# Shaping a nanobody against a DUF3630 family protein

The target is a DUF3630 family protein from an unclassified Mucilaginibacter, and this sequence may be one domain of it: MKSITNEIGFKEITIVDDCDFELFYLCAENLGKLLGIAYTNQVHDFDSIYWEFDFMGAMFILHYNIYLGISIYSQKGKDSSPADNKILDEIYELIKDSSIVS

The starting binder is a nanobody of 120 residues: EVQLVESGGGLVQAGGSLRLSCAASGFAVSEANTTWYRQAPGKEREWVAAILFIGATLYADSVKGRFTISRDNSKNTVYLQMNSLKPEDTAVYYCNVSLRISLLYTDSYWGQGTQVTVSS

A model of the two together, with the target as the first chain:
């Protein structure tokens, strides 16, 4: 698990690089319990899953892609504010040593 | 019925201190995330400090080292201790509680707000 600035130019947490959609649901459940959040919007596409959640007043996406694995990033993507990026950093610190994918 | 009662706001000189309280009924604060927000006139509401149900605390950079969030489960109350207050801390302060019901459902509650005014 790592926190990076991706090739598009916005911050993301890479939880796991290669997995199936069943691991996504386990990760979502464990993340939800750990952070005390629920997913308020769920979008499913043929190769991706996007579950939105509010944390500290900012919107984030728990993202699954069949090629890229599981990640978290601001709903605003590259338009995310320094304040939103700070919250994402706090999410990383809260989860980096947890077993949210096991 | 869930209720949040905020108190502790007021007028204080720069450098002074205030303690805000968010007293909850109808649920246990130990099971919820509690966040203090503030909103100054003409500005967007911003988060200030949070205490998660797991006990972790978070602070905005602008208040780190000056503000302390804490929780007293026996009184079902969350506190925001504000020290070294500055005029830019002047705002209405709001307590927000987020209670996770399930993977897909959260209850969220807001207090009415308490005014903090810091004079120079």
């Amino acid at each position: 698990m790592k926190s990076i600035t991706n090739e598009i130019g916005f911050k993301e947490i890479t939880i796991v690089d290669d997995c199936d959609f069943e691991l996504f649901y386990l990760c979502a459940e464990n993340l939800g319990k750990l952070l005390g959040i629920a997913y308020t919007n769920q979008v499913h596409d043929f190769d991706s899953i996007y579950w939105e959640f509010d944390f500290m007043g900012a919107m984030f996406i728990l993202h699954y892609n069949i090629y890229l694995g599981i990640s978290i990033y601001s709903q605003k993507g590259k338009d995310s504010s320094p304040a939103d990026n700070k919250i994402l950093d706090e999410i990383y610190e809260l989860i980096k040593d947890s077993s949210i994918v096991s | 019925e869930v209720q949040l009662v905020e108190s502790g706001g007021g007028l204080v000189q720069a450098g002074g201190s205030l303690r805000l309280s968010c007293a909850a009924s109808g649920f246990a604060v130990s099971e919820a995330n509690t966040t203090w927000y503030r909103q100054a006139p003409g500005k967007e509401r911003e988060w200030v400090a949070a205490i998660l149900f797991i006990g972790a605390t978070l602070y905005a950079d602008s208040v780190k080292g000056r503000f302390t969030i804490s929780r007293d489960n026996s009184k079902n109350t969350v506190y925001l201790q504000m020290n070294s207050l500055k005029p830019e801390d002047t705002a209405v302060y709001y307590c927000n509680v987020s209670l996770r019901i399930s993977l897909l459902y959260t209850d969220s509650y807001w207090g009415q707000g308490t005014q903090v005014t810091v004079s120079s």

Residues are numbered sequentially along each chain, without an antibody numbering scheme. Every structure here is computed, and every effect on binding is a model's judgment of the interface, not a measurement.

One side of the target site combines hydrophobic F55, M56, I87 and L94 with charged K86 and E90. It meets the nanobody's framework and parts of its CDR1 and CDR2 loops. On the other side, a target helix carrying E29 through L35 runs into a loop from G36 to Y39, with Q42 and W51 on strands nearby. CDR3 lies along this stretch. Each variant is made from the best design so far and compared with it.

## CDR3 beside the target's A38 and W51

The first variant combines L104F and Y105S in CDR3, and predicted affinity increases. The binder's L104 only grazes target A38, Y39 and Q42, whereas F104 rests against Q42 and W51. Position 105 makes little contact with target A38 as either tyrosine or serine, but the binder's T106 now settles against that alanine.

An aromatic ring plausibly covers the surface by W51 better than leucine does, though the gain cannot be assigned to either substitution alone. Both are carried forward.

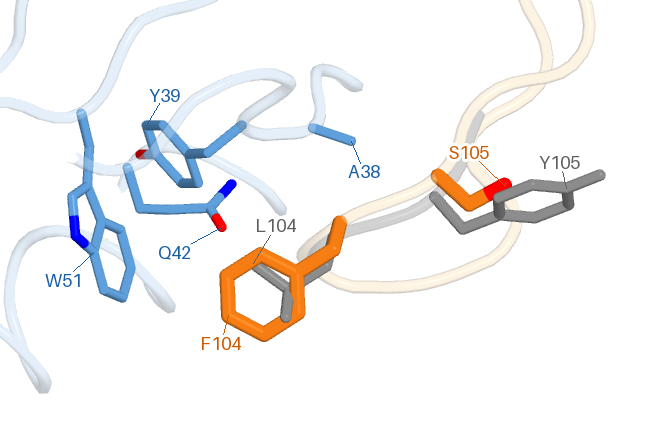
L104F and Y105S near target A38, Y39, Q42 and W51, with old side chains in gray, new ones in orange and target residues in blue. Only one of the repeated predictions is pictured each time, with dashes for its possible hydrogen bonds; some don't hold up in repeat predictions, and the text doesn't count them.

S105P, in the same loop, makes the modelled interaction much weaker. The serine hardly touches target A38, yet with proline the nanobody cannot be placed on the target with confidence, so there are no new contacts to read. Proline restricts the backbone and removes an amide hydrogen, which may disturb the loop shape that presents the neighbouring residues. S105 stays.

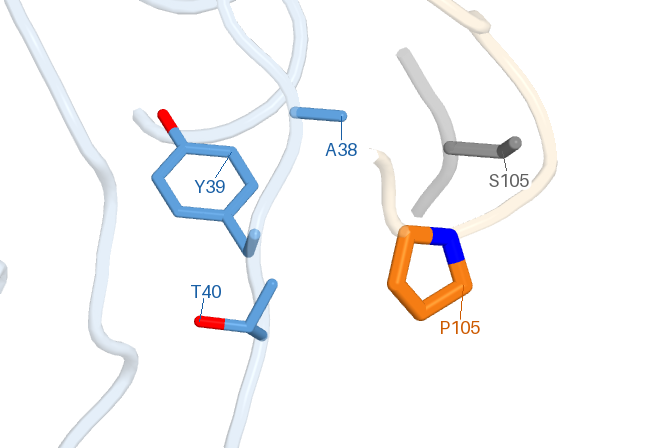
S105P beside target A38, Y39 and T40.

## CDR2 and CDR3 around the end of the target helix

Pairing L58F in CDR2 with R100F in CDR3 sharply decreases predicted affinity. The binder's L58 lies against target E90 and L94, while F58 meets M56 and E90. Its R100 covers target G32, K33, G36 and I37 and hydrogen bonds to the I37 backbone. F100 cannot make that bond and sits on the helix, at E29, G32 and K33.

Elsewhere, binder N33, F53 and I54 pick up target L34, while binder A50, L52 and F53 lose target M56, F55 and K33, respectively. The interface seems to shift, perhaps for lack of the arginine's anchor, but either substitution could contribute. Neither is kept.

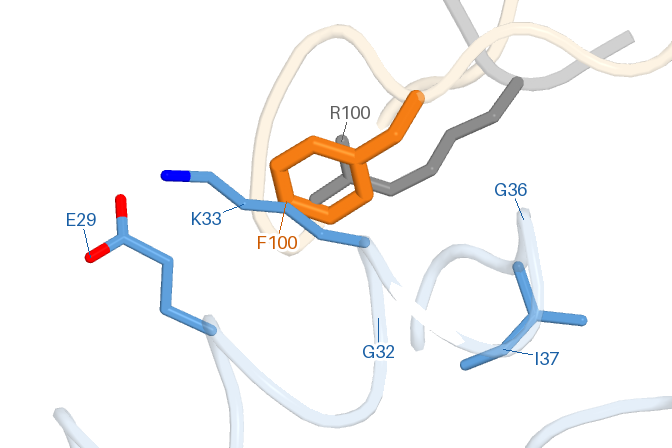
R100F with target E29, G32, K33, G36 and I37.

With F53S in CDR2, the modelled interaction gets stronger. The phenylalanine presses on target K33 and G36, whereas serine merely brushes K33, and the binder's neighbouring I54 comes to rest on target L34. The contacts alone do not explain the gain. One possibility is that the bulky ring crowds the end of the helix, and a small side chain lets the nanobody seat more comfortably. S53 joins F104 and S105 in the best design so far.

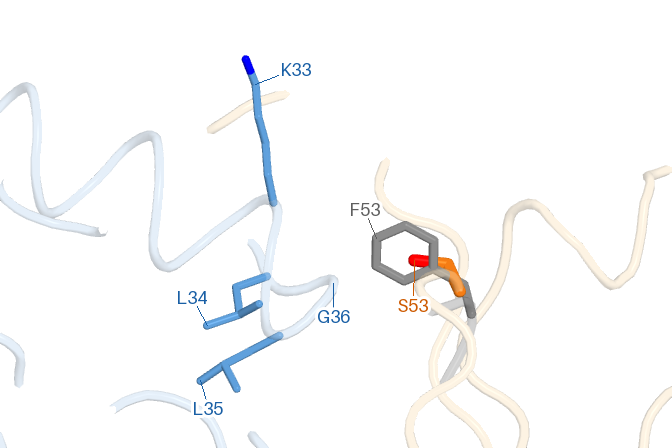
F53S next to target K33, L34, L35 and G36.

## The flanks of CDR3 and the edge of CDR1

S98N and T106S, both in CDR3, leave predicted affinity about the same. Position 98 skims target G36 with either side chain. At 106, losing threonine's methyl group reduces the packing on target A38 to a light touch, at no evident cost in this pair. The best design so far keeps S98 and T106.

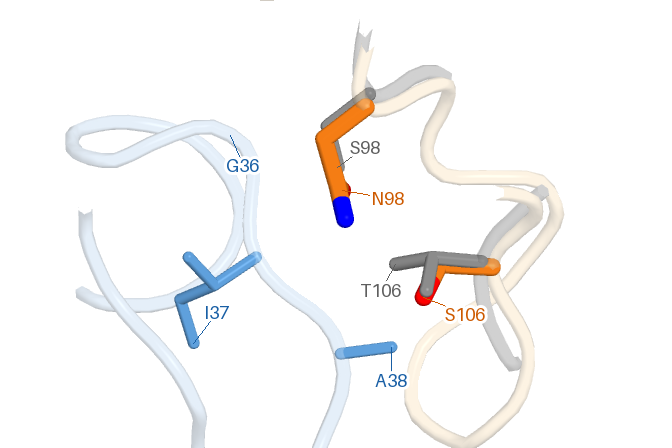
T106S and S98N around target G36, I37 and A38.

The next variant carries F104Y and S105T, and the modelled interaction holds steady. Tyrosine lies against target Q42 and W51 just as phenylalanine does, and threonine makes as little of target A38 as serine. This suggests that the ring at 104 does the packing and an added hydroxyl offers little. The pair is not adopted.

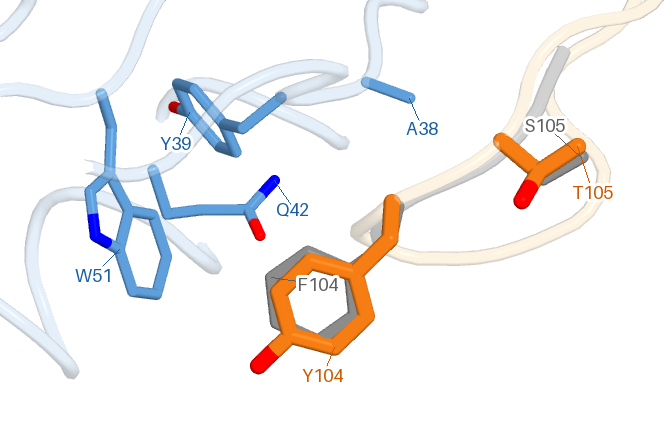
F104Y and S105T with target A38, Y39, Q42 and W51.

T106S on its own makes no appreciable difference to predicted affinity. Contact with target A38 again fades, now with no second substitution that could mask a loss. That packing therefore seems to be worth little, although T106 remains in place.

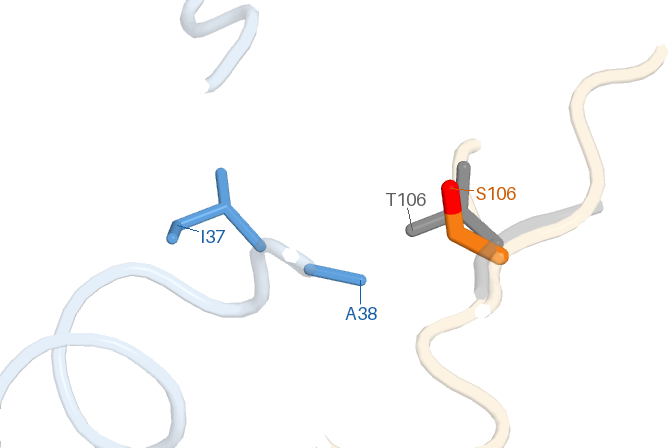
T106S beside target I37 and A38.

When S98N is made alone, the modelled interaction is about as strong as before. Serine's faint contact with target G36 gives way to an asparagine with no consistent partner on the target. There appears to be little to lose here, and S98 is retained.

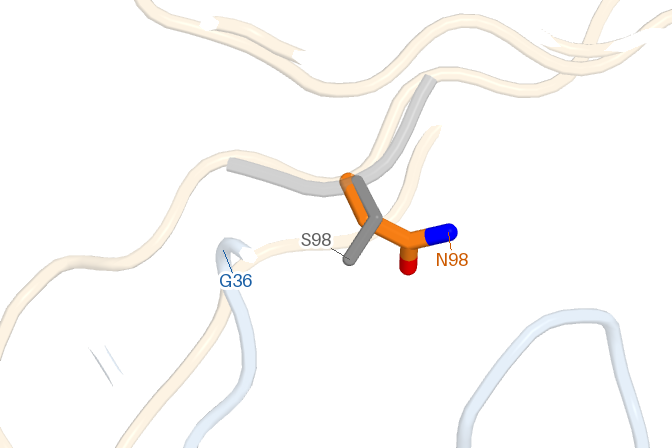
S98N near target G36.

A28T, in the binder's CDR1, leaves predicted affinity essentially unchanged. Neither alanine nor threonine keeps any contact with the target, so the added hydroxyl and methyl presumably have nothing to work with. The binder keeps its alanine.

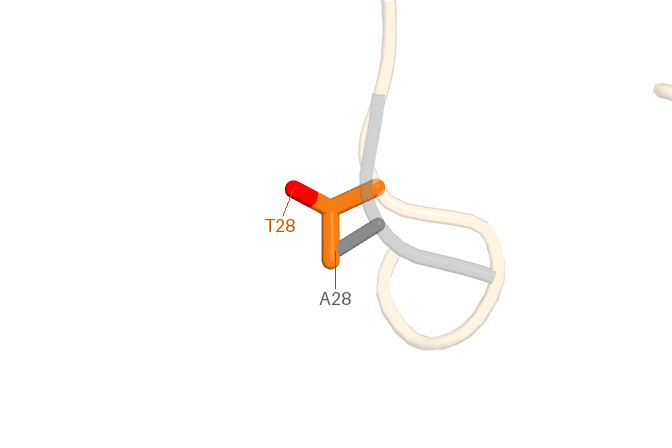
The binder's A28T, with no target residue close enough to be drawn.

## Loop contacts from the target's Y39 to F55

Combining I54S in CDR2 with L103I in CDR3 has little effect on the modelled interaction. Serine gives up most of isoleucine's contact with target L34. At 103, the side chain trades target W51 for E29 while staying against Y39, and the hydrogen bond between its backbone and that of Y39 survives.

Unless the two effects cancel, neither close packing on L34 nor the exact shape of residue 103 is essential. This also cautions against crediting the earlier F53S gain to the L34 contact. Neither substitution is carried forward.

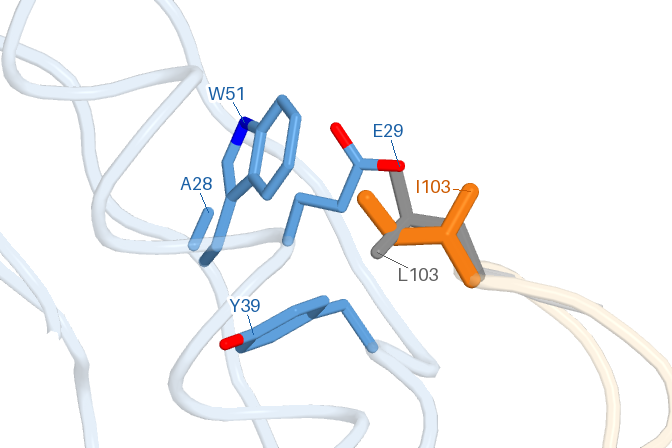
L103I among target A28, E29, Y39 and W51.

R100Y in CDR3 causes a large decrease in predicted affinity. In the best design so far, arginine lies along target G32, G36 and I37 and hydrogen bonds to the I37 backbone. Tyrosine contacts only G32 and K33 and loses that bond. Binder N33 also loses its bond to the target's G36 backbone, and binder L52 leaves target F55. A new bond from binder S98 to the G36 backbone, and packing of binder L103 on target A28 and E29, do not compensate.

Both aromatic residues tried at 100 end up on the helix and let go of the loop after it. Arginine probably suits this spot because its long, flexible chain can lie over the glycines and still deliver a hydrogen bond donor to a backbone carbonyl. R100 stays.

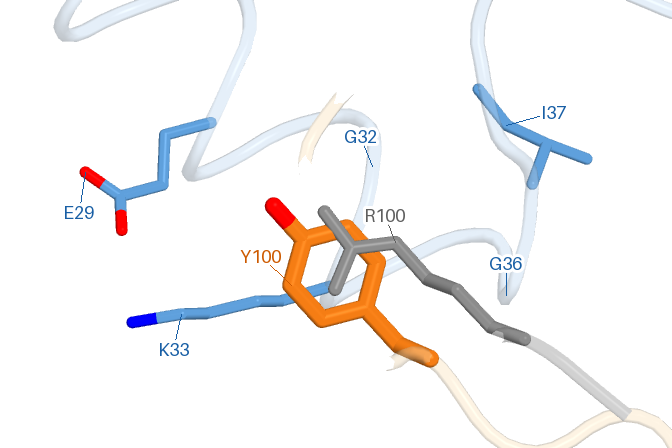
R100Y with target E29, G32, K33, G36 and I37.

After I54T in CDR2, the modelled interaction is much the same. Threonine is smaller and more polar than isoleucine but branches at the same carbon, and it still rests on target L34. Together with the serine variant, this suggests that position 54 does not need a large hydrophobic residue. I54 is left as it is.

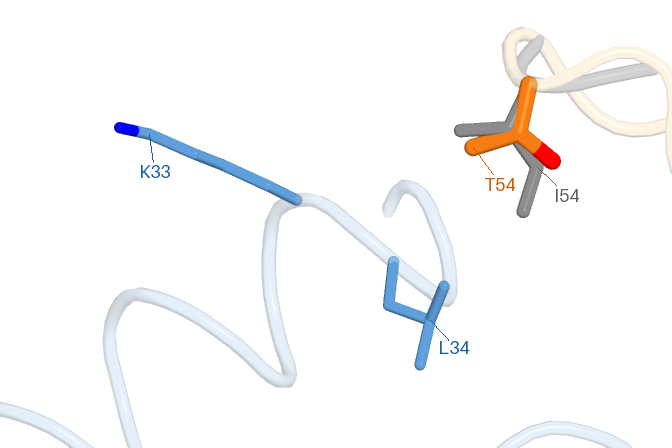
I54T next to target K33 and L34.

L52S, also in CDR2, leaves the modelled interaction far weaker. Leucine spans target F55 and L94, while serine reaches only F55. Binder A56 moves onto L94, but binder W47 loses target I87, binder L58 loses F55, and a salt bridge between binder K64 and target E90 disappears.

Leucine likely fills a hydrophobic space that positions this whole side of the nanobody, a job for which a short polar side chain is poorly suited. The substitution is dropped.

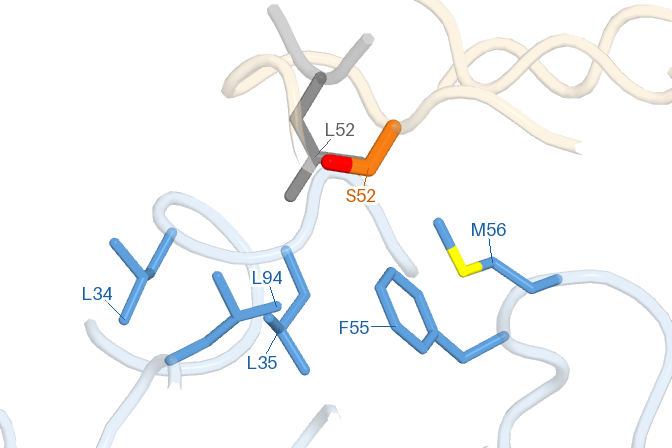
L52S among target L34, L35, F55, M56 and L94.

The variant with A50E in CDR2 and L103K in CDR3 shows a steep decrease in predicted affinity. Beforehand, binder A50 sits against target M56, and binder L103 contacts target Y39 and W51 while bonding to the Y39 backbone. Afterwards, the model finds no reliable arrangement for the complex. Both substitutions put a charge at a largely nonpolar contact, and glutamate also needs more room than alanine. Either could be responsible, and both are discarded.

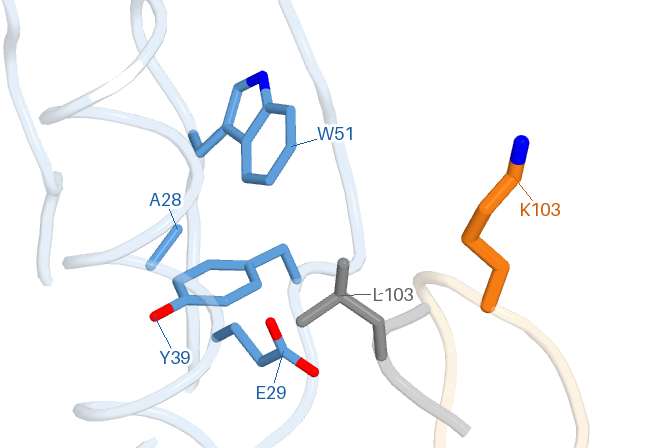
L103K, laid onto the earlier design's pose, with target A28, E29, Y39 and W51.

With L103F, predicted affinity stays roughly level. Phenylalanine keeps the backbone hydrogen bond to target Y39 and the packing on Y39 and W51, and it extends to target A28 and E29. Meanwhile, binder F104 loses W51 and binder N33 loses its bond to target G36, so gains and losses may offset each other. Leucine, isoleucine and phenylalanine all preserve the backbone pairing, which may matter more than their shapes. L103 is retained.

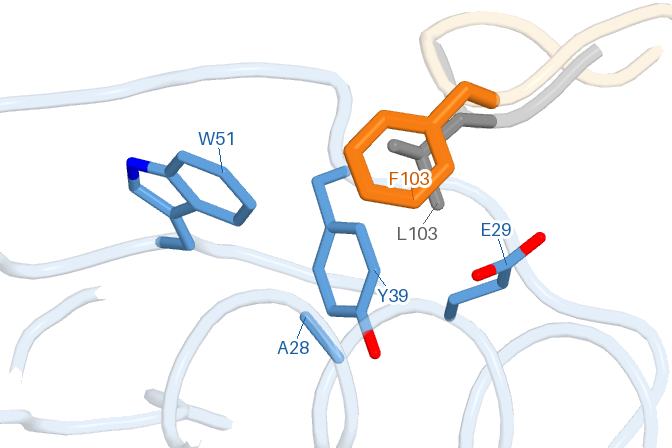
L103F beside target A28, E29, Y39 and W51.

## The target's M56 patch and the loop at A38

L58I in CDR2 neither strengthens nor weakens the modelled interaction appreciably. Both isomers contact target F55 and E90, but isoleucine exchanges L94 for M56, and the framework's W47 gains target K86. The patch seems to accept either aliphatic shape. The best design so far keeps L58.

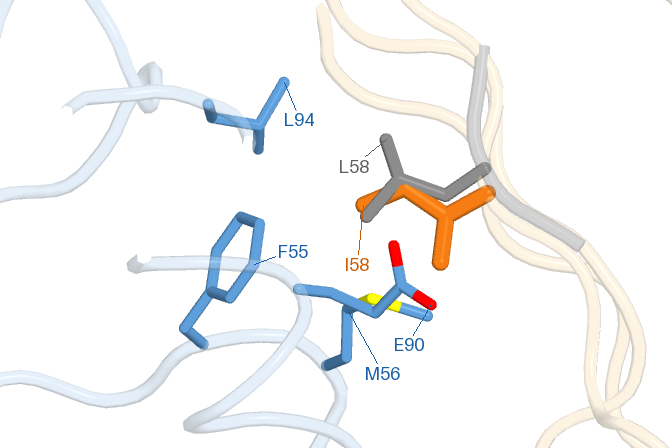
L58I with target F55, M56, E90 and L94.

For T106Q in CDR3, predicted affinity barely moves. Glutamine maintains the packing on target A38 and adds a hydrogen bond to its backbone. The bond may only repay the cost of ordering a flexible side chain and stripping water from it. As with serine here, the contact changes without much consequence, and T106 stays.

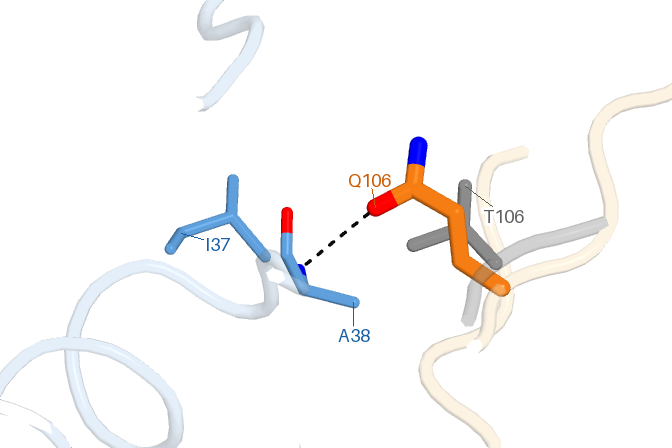
T106Q near target I37 and A38.

N33F in CDR1 makes the modelled interaction weaker. Asparagine hydrogen bonds to the backbone of target L35 and G36. Phenylalanine replaces those bonds with packing against L35, G36, F55 and M56. Binder L52 and L58 gain target L35 and M56, respectively, while binder W47 loses target I87.

The end of a helix often exposes carbonyls that need hydrogen bond partners. Covering them with a nonpolar ring plausibly costs more than the extra packing returns. N33 is kept.

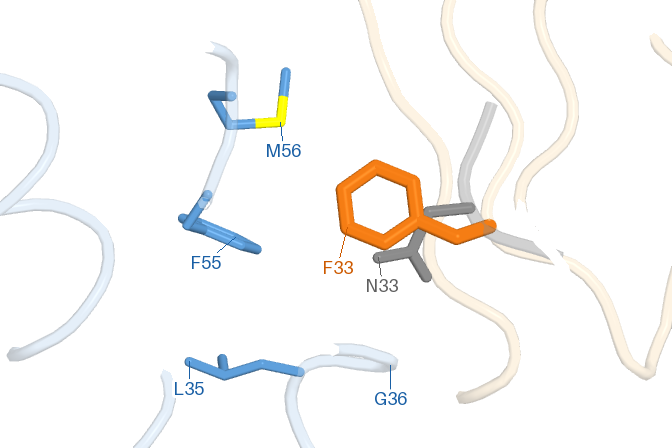
N33F among target L35, G36, F55 and M56.

T35A in CDR1 comes together with L58R in CDR2, and predicted affinity decreases greatly. Threonine rests on target M56, whereas alanine has no lasting target contact. Arginine at 58 forms a salt bridge with target E90 and touches M56, but gives up leucine's packing on F55 and L94. Binder W47 and L52 lose target I87 and L94, respectively, and the salt bridge from binder D61 to target K86 breaks.

New contacts from binder I54 to target L94 and from binder L103 to target E29 do not rescue the variant. A disrupted hydrophobic patch is a likely cause, though the two substitutions cannot be separated. Neither is carried forward.

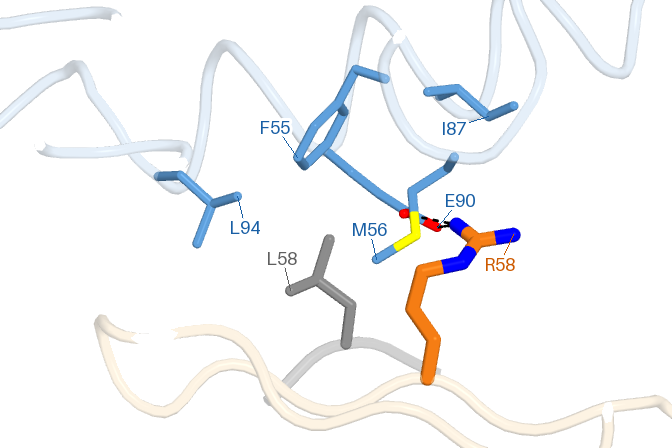
L58R with target F55, M56, I87, E90 and L94.

## What this target wants from a binder

The best design overall carries F53S, L104F and Y105S, and its sequence is: EVQLVESGGGLVQAGGSLRLSCAASGFAVSEANTTWYRQAPGKEREWVAAILSIGATLYADSVKGRFTISRDNSKNTVYLQMNSLKPEDTAVYYCNVSLRISLFSTDSYWGQGTQVTVSS

Its modelled interaction is far stronger than that of the starting nanobody, and its interface is predicted with confidence.

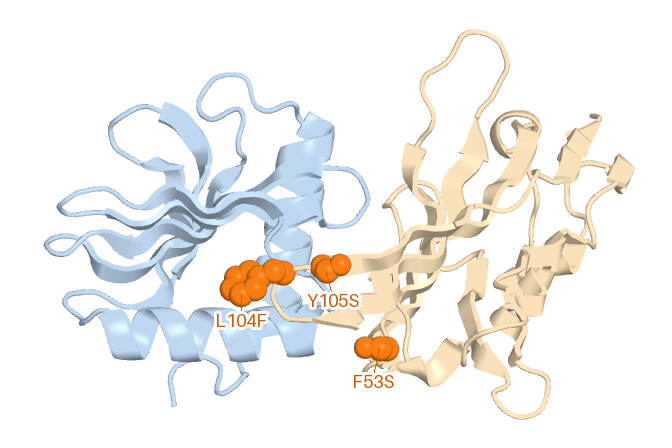
The whole final complex, with the target in pale blue, the binder in pale orange and the side chains that differ from the start as orange spheres.

The predictions favor hydrophobic cover for the target's F55, M56, I87 and L94. On the binder, that means leucine at 52 and leucine or isoleucine at 58, with T35, W47 and A50 gathered around M56. Binder Y37 bonds to the backbone of target M56 and G57, and binder D61 and K64 form salt bridges with target K86 and E90, though these framework positions are never varied.

Where the target helix runs into its loop, the predictions favor partners for the backbone: asparagine at binder position 33, arginine at 100, and a hydrophobic residue at 103 whose main chain pairs with target Y39. They also prefer serine to phenylalanine at binder position 53, and an aromatic ring at 104 combined with serine or threonine at 105. Binder positions 28, 54, 98 and 106 tolerate the substitutions tried.

The models argue against aromatic residues in place of the binder's hydrogen bond donors at 33 and 100, serine at 52, and proline at 105. With less certainty about which substitution is to blame, they also disfavor charges at 50 and 103 together, and alanine at 35 with arginine at 58. Predicted affinity is best served by keeping both the hydrophobic patch covered and the target's exposed backbone paired.